The target is the anti-sigma regulatory factor from a Marinimicrobia bacterium.

Target sequence: MVSNNFPKGTEVDLKIPMVPDMELAAAKTAEAMAEYAHFSDDEIEEIKMAIIETCINAFEHSESMDRNVYITFHVDKKKMVVQIMDKGKGFVKKDVETPDIAKKIHAEYKRGWGMQLIESLMDEVDIQSGDDGTVVSLTKFI

Starting minibinder sequence: DEIIRDMLLAIMSRMKEYYRKENGGDEEAAEIEFEKFLQLLRRKLRKMGFSDDFINEVIREFKDQ

All structures and binding outcomes described here are computed predictions, not laboratory measurements.

The first trial makes the mutation M7H in the binder's first helix, where the methionine rests against the target's W113 and G114. The variant is about as good a predicted binder as the starting sequence, which remains the working design. Histidine keeps the contact with W113 but not G114, and the binder's M15 loses touch with target M49. Neither lost contact appears essential.

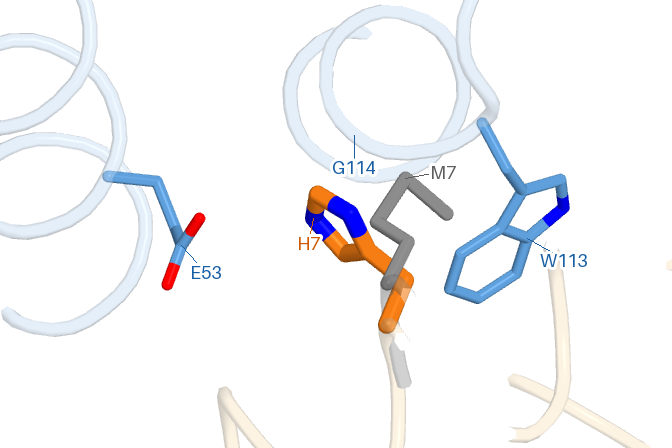
M7H near target E53, W113 and G114, with the old side chain in gray, the new one in orange and target residues in blue. These views use one predicted model apiece and draw its polar contacts as dashes; the text follows the consensus of the predictions, so the two can differ.

Trial 2, E22Q, removes the charge from a glutamate that forms a salt bridge with target K48 but also lies near the like-charged target E31. Predicted binding is essentially unchanged, so E22 stays. Glutamine gives up the salt bridge and hydrogen bonds to E31, suggesting that the lost attraction and the relieved repulsion roughly cancel.

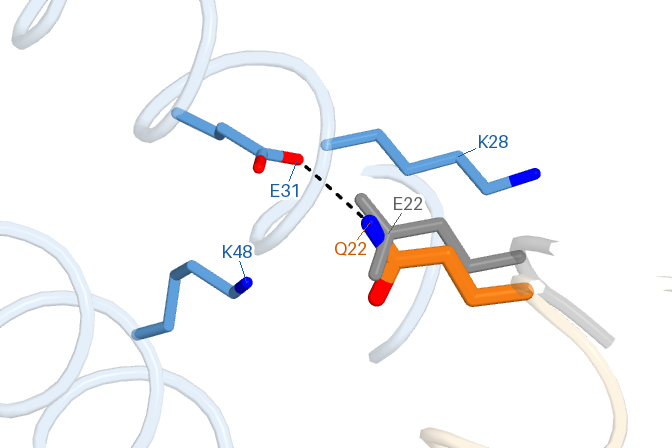
E22Q with target K28, E31 and K48.

Trial 3 turns to the second helix with L41E, at a leucine that only grazes target M49 and L117. The result is a far poorer predicted binder, and the mutation is dropped. The variant cannot be placed reliably on the target, so there are no new contacts to read. A likely cause is the cost of pulling a charged group out of water and setting it among nonpolar side chains.

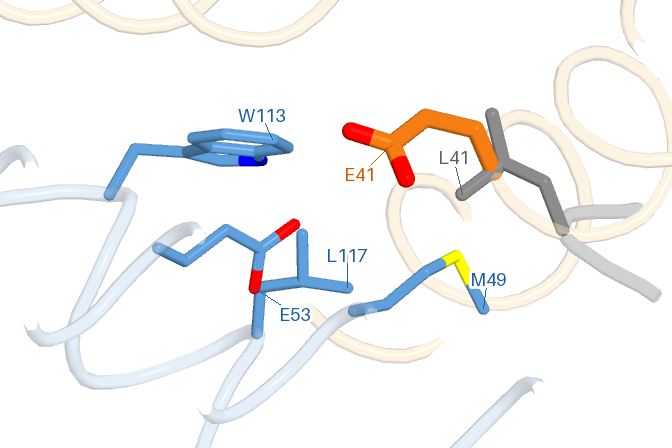
L41E with target M49, E53, W113 and L117.

Trial 4 combines two mutations, Y18F/L41F. The binder's Y18 lies against target L24, A27, K48 and I52 and hydrogen bonds to K48, while L41 has only its light contacts with target M49 and L117. The pair gives a better predicted binder and becomes the working design. F18 loses the hydrogen bond but keeps the tyrosine's neighbors and adds target K28, and F41 sits firmly against M49. Elsewhere, binder M15 loses contact with I52. Better nonpolar packing is a plausible reason, but neither mutation is tested alone, so the credit cannot be divided.

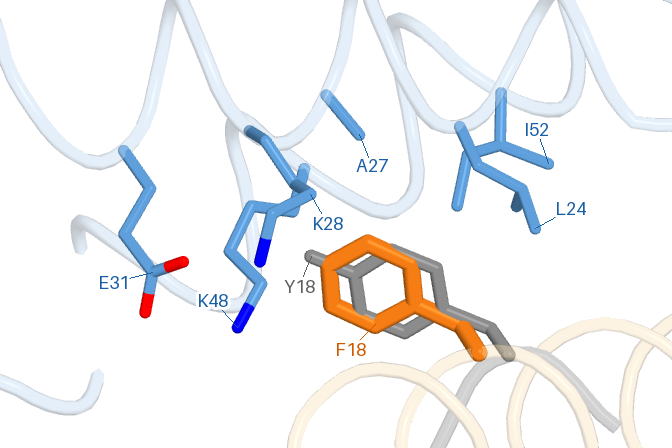
Y18F with target L24, A27, K28, E31, K48 and I52.

In trial 5, I11E puts a carboxylate in place of an isoleucine that contacts target M49, E53 and L117. This makes a much poorer predicted binder, with no dependable model of the complex, and I11 is kept. Glutamate probably pays twice here, since it suits the greasy M49 and L117 badly and carries the same charge as E53.

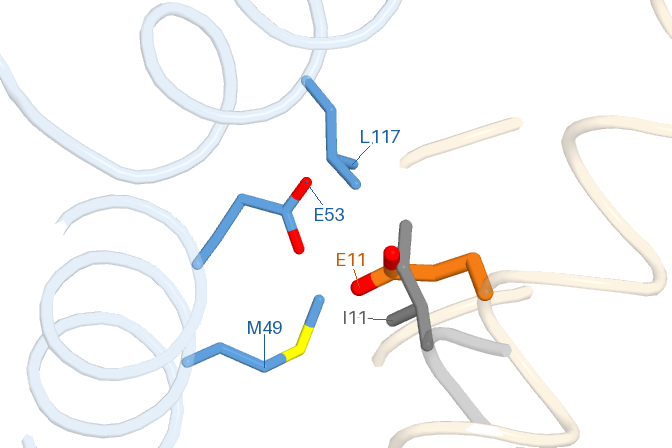
I11E with target M49, E53 and L117.

Trial 6, I11Y, offers the same target residues, M49, E53 and L117, an aromatic ring instead of the isoleucine. The variant is a poorer predicted binder and is set aside. Tyrosine keeps all those partners, while binder M15 regains target I52 and binder L40 picks up M49. The contacts alone do not explain the decline, though the site may fit a compact nonpolar side chain better than a large ring with a polar tip.

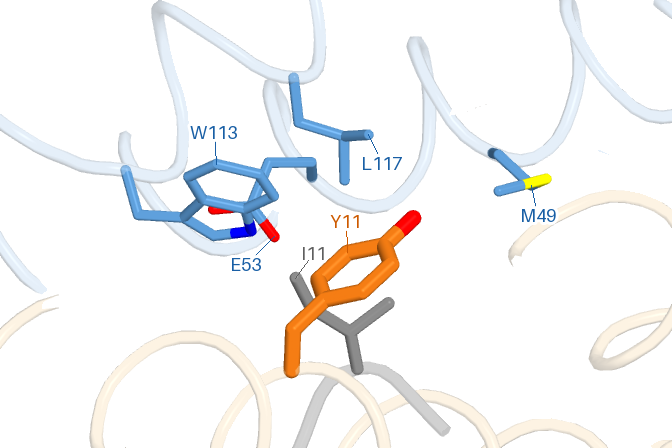
I11Y with target M49, E53, W113 and L117.

Trial 7, F37Y, adds a hydroxyl to a second-helix phenylalanine that leans on target M49. A far poorer predicted binder results, and F37 stays. No trustworthy bound arrangement emerges. One reading is that the ring occupies a tight nonpolar space, where a hydroxyl finds neither room nor a hydrogen-bonding partner.

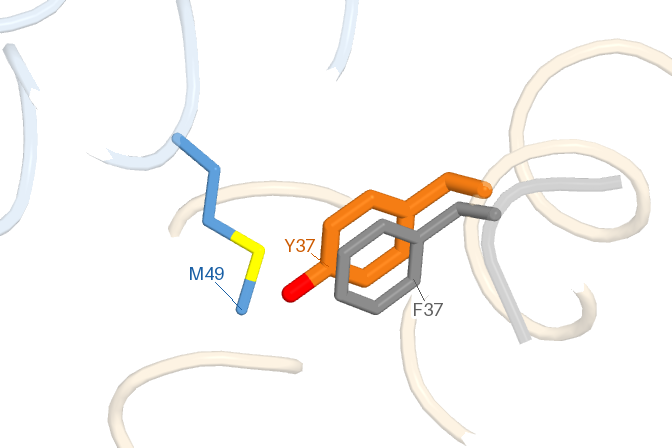
F37Y with target M49.

The mutation in trial 8 is K44H. This second-helix lysine touches target E46 and L121, forming a salt bridge with E46 and a hydrogen bond to the backbone of target S120. With histidine the design is a better predicted binder, and the mutation is carried forward. H44 keeps the packing and the backbone bond, exchanges the salt bridge for a hydrogen bond to E46, and adds one to the S120 side chain. Binder I3 meanwhile loses a contact with target Y109. The gain may come from linking E46 and S120 through a compact ring, which has less flexibility to lose on binding than lysine does.

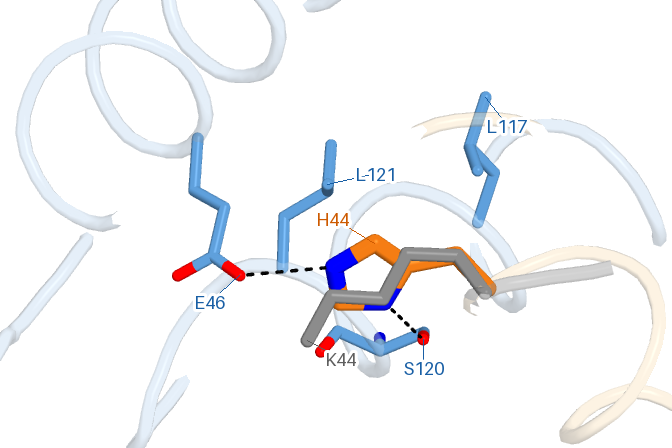
K44H with target E46, L117, S120 and L121.

Trial 9 tests M7Q, at a methionine that now contacts target W113. The variant is neither a better nor a poorer predicted binder, and M7 is retained. Glutamine only brushes W113, while binder M48 gains target S120 and binder I4 loses target Y109. Together with M7H, this suggests that position 7 tolerates polar replacements without profiting from them.

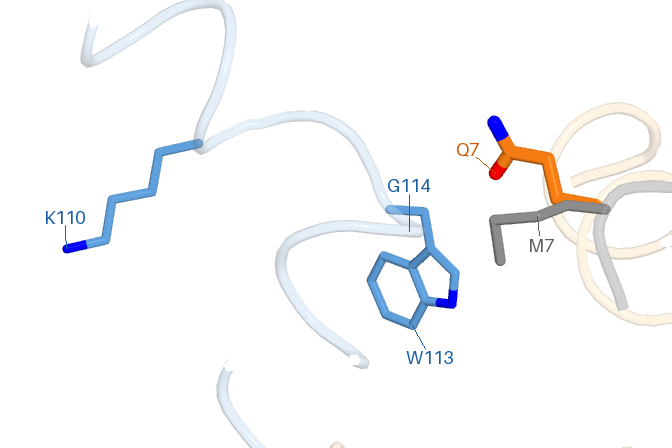
M7Q with target K110, W113 and G114.

In trial 10, R14Y replaces a first-helix arginine that forms a salt bridge with target E53 and lies against target I56. The outcome is a poorer predicted binder, so the working design is unchanged. Tyrosine keeps I56, reaches target I52 and hydrogen bonds to target E23. Several other contacts shift, with binder M15 trading target M49 for I52 and binder I11 losing E53. A neutral ring probably cannot make up for the loss of a positive charge in this acidic neighborhood.

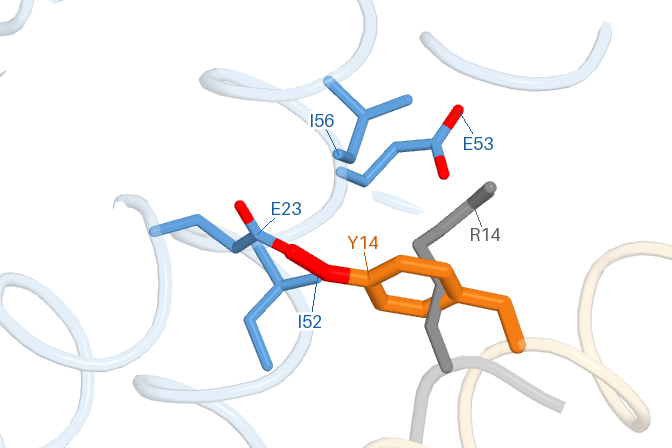
R14Y with target E23, I52, E53 and I56.

Trial 11, R14K, exchanges the same arginine, with its contacts to target E53 and I56, for a shorter basic side chain. Lysine makes a better predicted binder and enters the working design. In place of the bridge to E53, it forms salt bridges with target D21 and E23, and it lies along E23, I52 and I56. Binder I11 gains target M49 and loses E53, while binder I3 and I4 part from target K110 and Y109, respectively. The charge seems better placed where it can serve both D21 and E23.

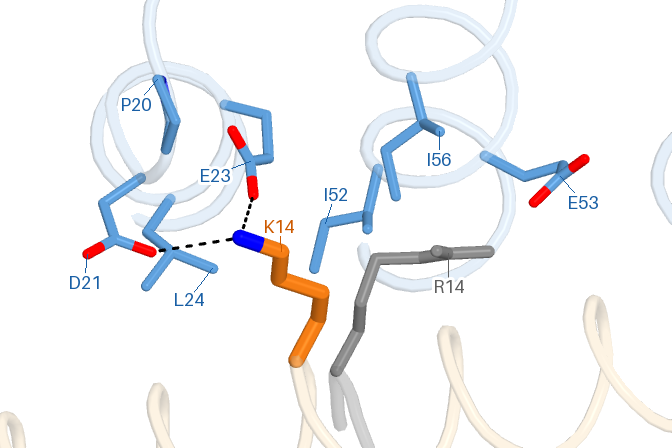
R14K with target D21, E23, I52, E53 and I56 among its neighbors.

Trial 12 applies F37Y to the updated working design, where the phenylalanine still rests on target M49. Once again the variant is a much poorer predicted binder that cannot be positioned with confidence, and it is discarded. Seeing this in two backgrounds strengthens the inference that the site has no place for the hydroxyl.

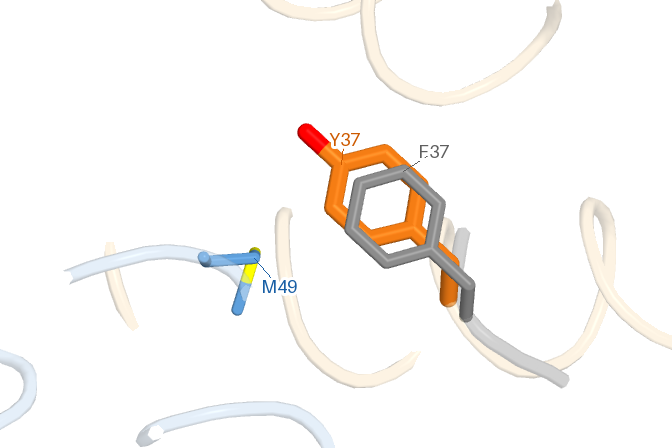
F37Y beside target M49.

Trial 13 makes the opposite chemical change in the first helix, Y19F. The tyrosine lies against target E45 and hydrogen bonds to it. Without the hydroxyl, the design is a far poorer predicted binder, so Y19 stays. The modelled complex is too uncertain to interpret, but the bond to E45 is likely an important anchor. Position 18 accepted the same substitution as part of a pair, so each tyrosine has to be judged in its own setting.

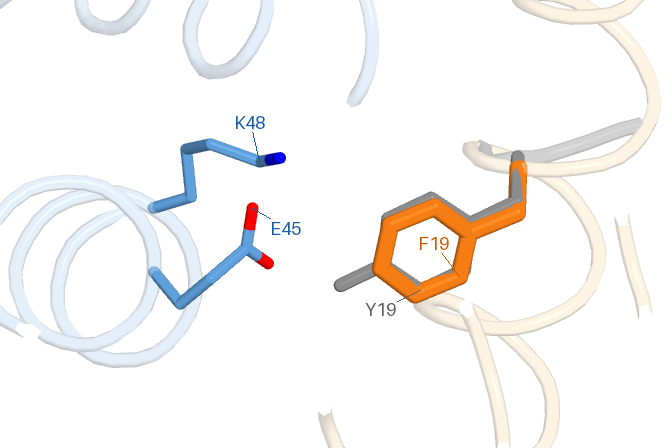
Y19F with target E45 and K48.

Trial 14, L40M, alters a second-helix leucine that sits against target D42, E45 and E46. The variant proves a much poorer predicted binder and is not kept. Methionine retains E45 and E46 and trades D42 for target M49, while binder I3 gains target H106 and K110. These contacts do not account for so large a drop. Possibly the branched leucine fits this surface in a way that the more flexible methionine cannot.

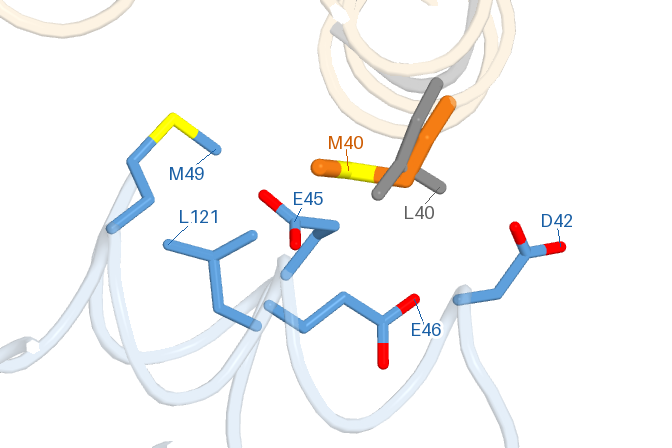
L40M with target D42, E45, E46, M49 and L121.

In trial 15, E22D shortens a glutamate that now forms a salt bridge with target K28 and remains close to target E31. This yields a better predicted binder, which becomes the working design. Aspartate has the same salt bridge and the same like-charged neighbor, so the contacts leave the gain unexplained. The shorter side chain may hold its charge in place with less loss of freedom.

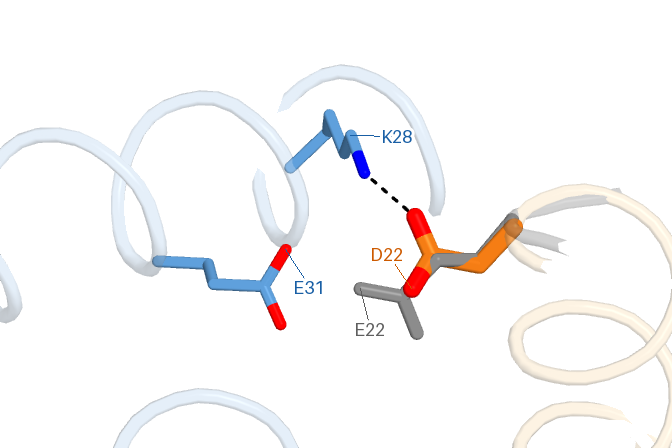
E22D with target K28 and E31.

Trial 16, K14R, restores arginine where the lysine makes salt bridges with target D21 and E23 and touches target I52. The reversion is a poorer predicted binder, and K14 stays. Arginine contacts I52 and target I56 and returns to target E53, giving up both of the lysine's bridges. Binder I11 loses target M49, binder E17 loses target L24, and binder F18 trades target E31 for I52. This supports the idea that D21 and E23 are the more useful partners for a positive charge here.

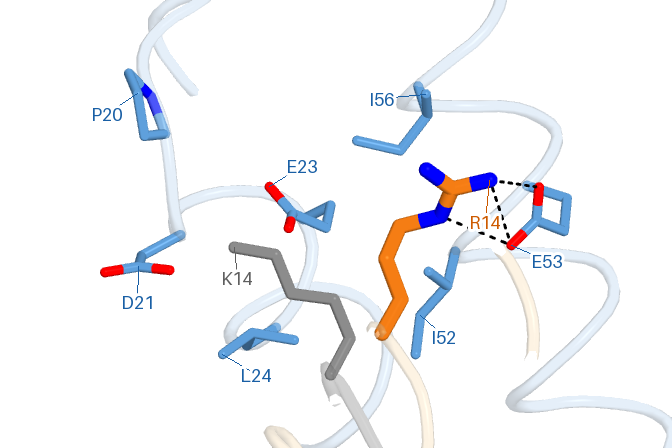
K14R with target D21, E23, I52, E53 and I56 among its neighbors.

Trial 17 introduces E17H at a first-helix glutamate that touches target L24. The design becomes a far poorer predicted binder, and the mutation is rejected. Histidine leaves L24 to contact and hydrogen bond with target D21, and binder F18 loses target E31. Why the cost is so large is unclear, although histidine might disturb the pairing of D21 with the binder's K14. A new hydrogen bond does not guarantee a net gain.

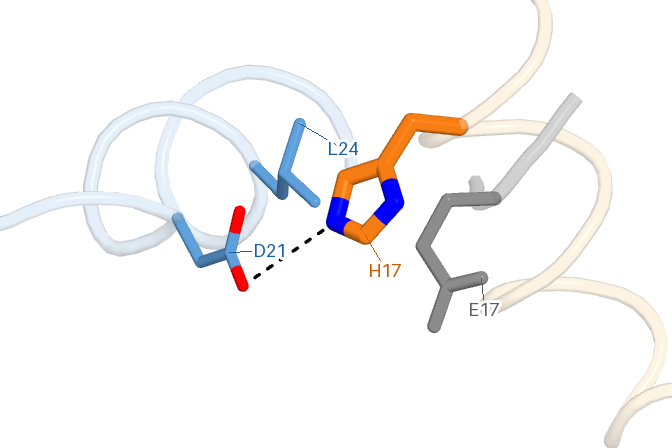
E17H with target D21 and L24.

Trial 18 is the double mutation I4A/K14R. The binder's I4 rests on target W113, while K14 pairs with target D21 and E23 and touches target I52. Together the mutations give a poorer predicted binder, and neither is adopted. Alanine still reaches W113, and arginine again bridges to target E53 while contacting I52 and target I56. Binder F41 gains target L117, but binder E17 and F18 lose target L24 and E31, respectively. Since K14R alone causes a comparable decline, it could explain this one, leaving no clear effect to assign to I4A.

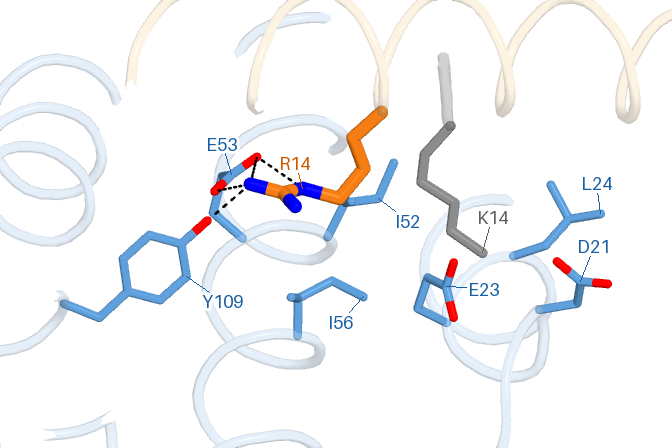
K14R with target D21, E23, L24, I52, E53, I56 and Y109.

In trial 19, M48Y places an aromatic ring near the end of the second helix, where methionine contacts target Q116 and L117. This is a much poorer predicted binder, so M48 remains. Tyrosine touches target W113 and hydrogen bonds to Q116, but leaves L117. Binder H44 also loses its bond to the backbone of target S120, and binder K14 and L40 lose target I52 and D42, respectively. The rigid ring may shift the binder enough to loosen contacts well beyond its own site.

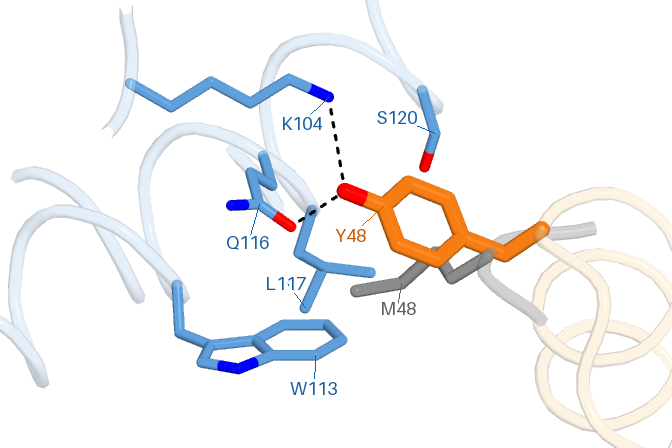
M48Y with target K104, W113, Q116, L117 and S120.

The best design overall is the working design from trial 15, which carries R14K/Y18F/E22D/L41F/K44H. It is a far better predicted binder than the starting sequence, and its interface is modelled with confidence.

Final sequence: DEIIRDMLLAIMSKMKEFYRKDNGGDEEAAEIEFEKFLQLFRRHLRKMGFSDDFINEVIREFKDQ

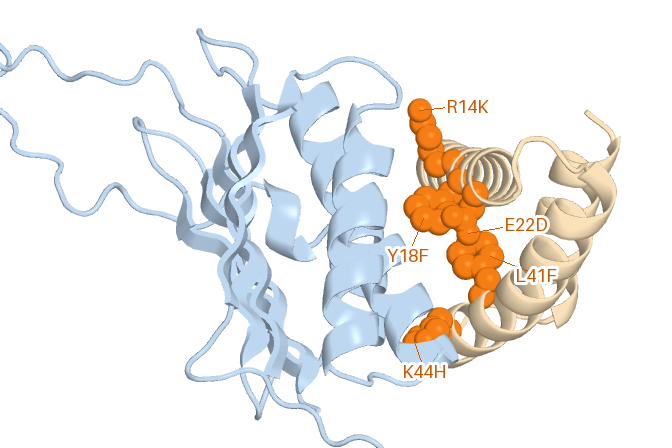
The whole final complex, with the target in pale blue, the binder in pale orange and side chains that differ from the start as orange spheres.

For this target, the predictions favor a nonpolar center around its M49, supplied by the binder's I11, M15, F37 and F41. Beside it, binder F18 covers the target patch around L24 and A27, with the caveat that F18 and F41 are supported only as a pair. Binder L40 and M48 each outperform the one alternative tried, pointing to a branched aliphatic side chain against target D42, E45 and E46, and a flexible nonpolar one against target Q116 and L117. Binder I4, M7 and F50 surround target W113, where position 7 is comparatively tolerant.

Around that center, the predictions favor well-placed polar groups on the binder: lysine at 14 for target D21 and E23, tyrosine at 19 for target E45, aspartate at 22 near target K28, and histidine at 44 for target E46 and S120. They disfavor glutamate at binder positions 11 and 41, tyrosine at 11, 14, 37 and 48, and histidine at 17. They also warn against the seemingly conservative K14R, Y19F and L40M, which suggests that side-chain reach, shape and a single hydroxyl can each matter on this surface.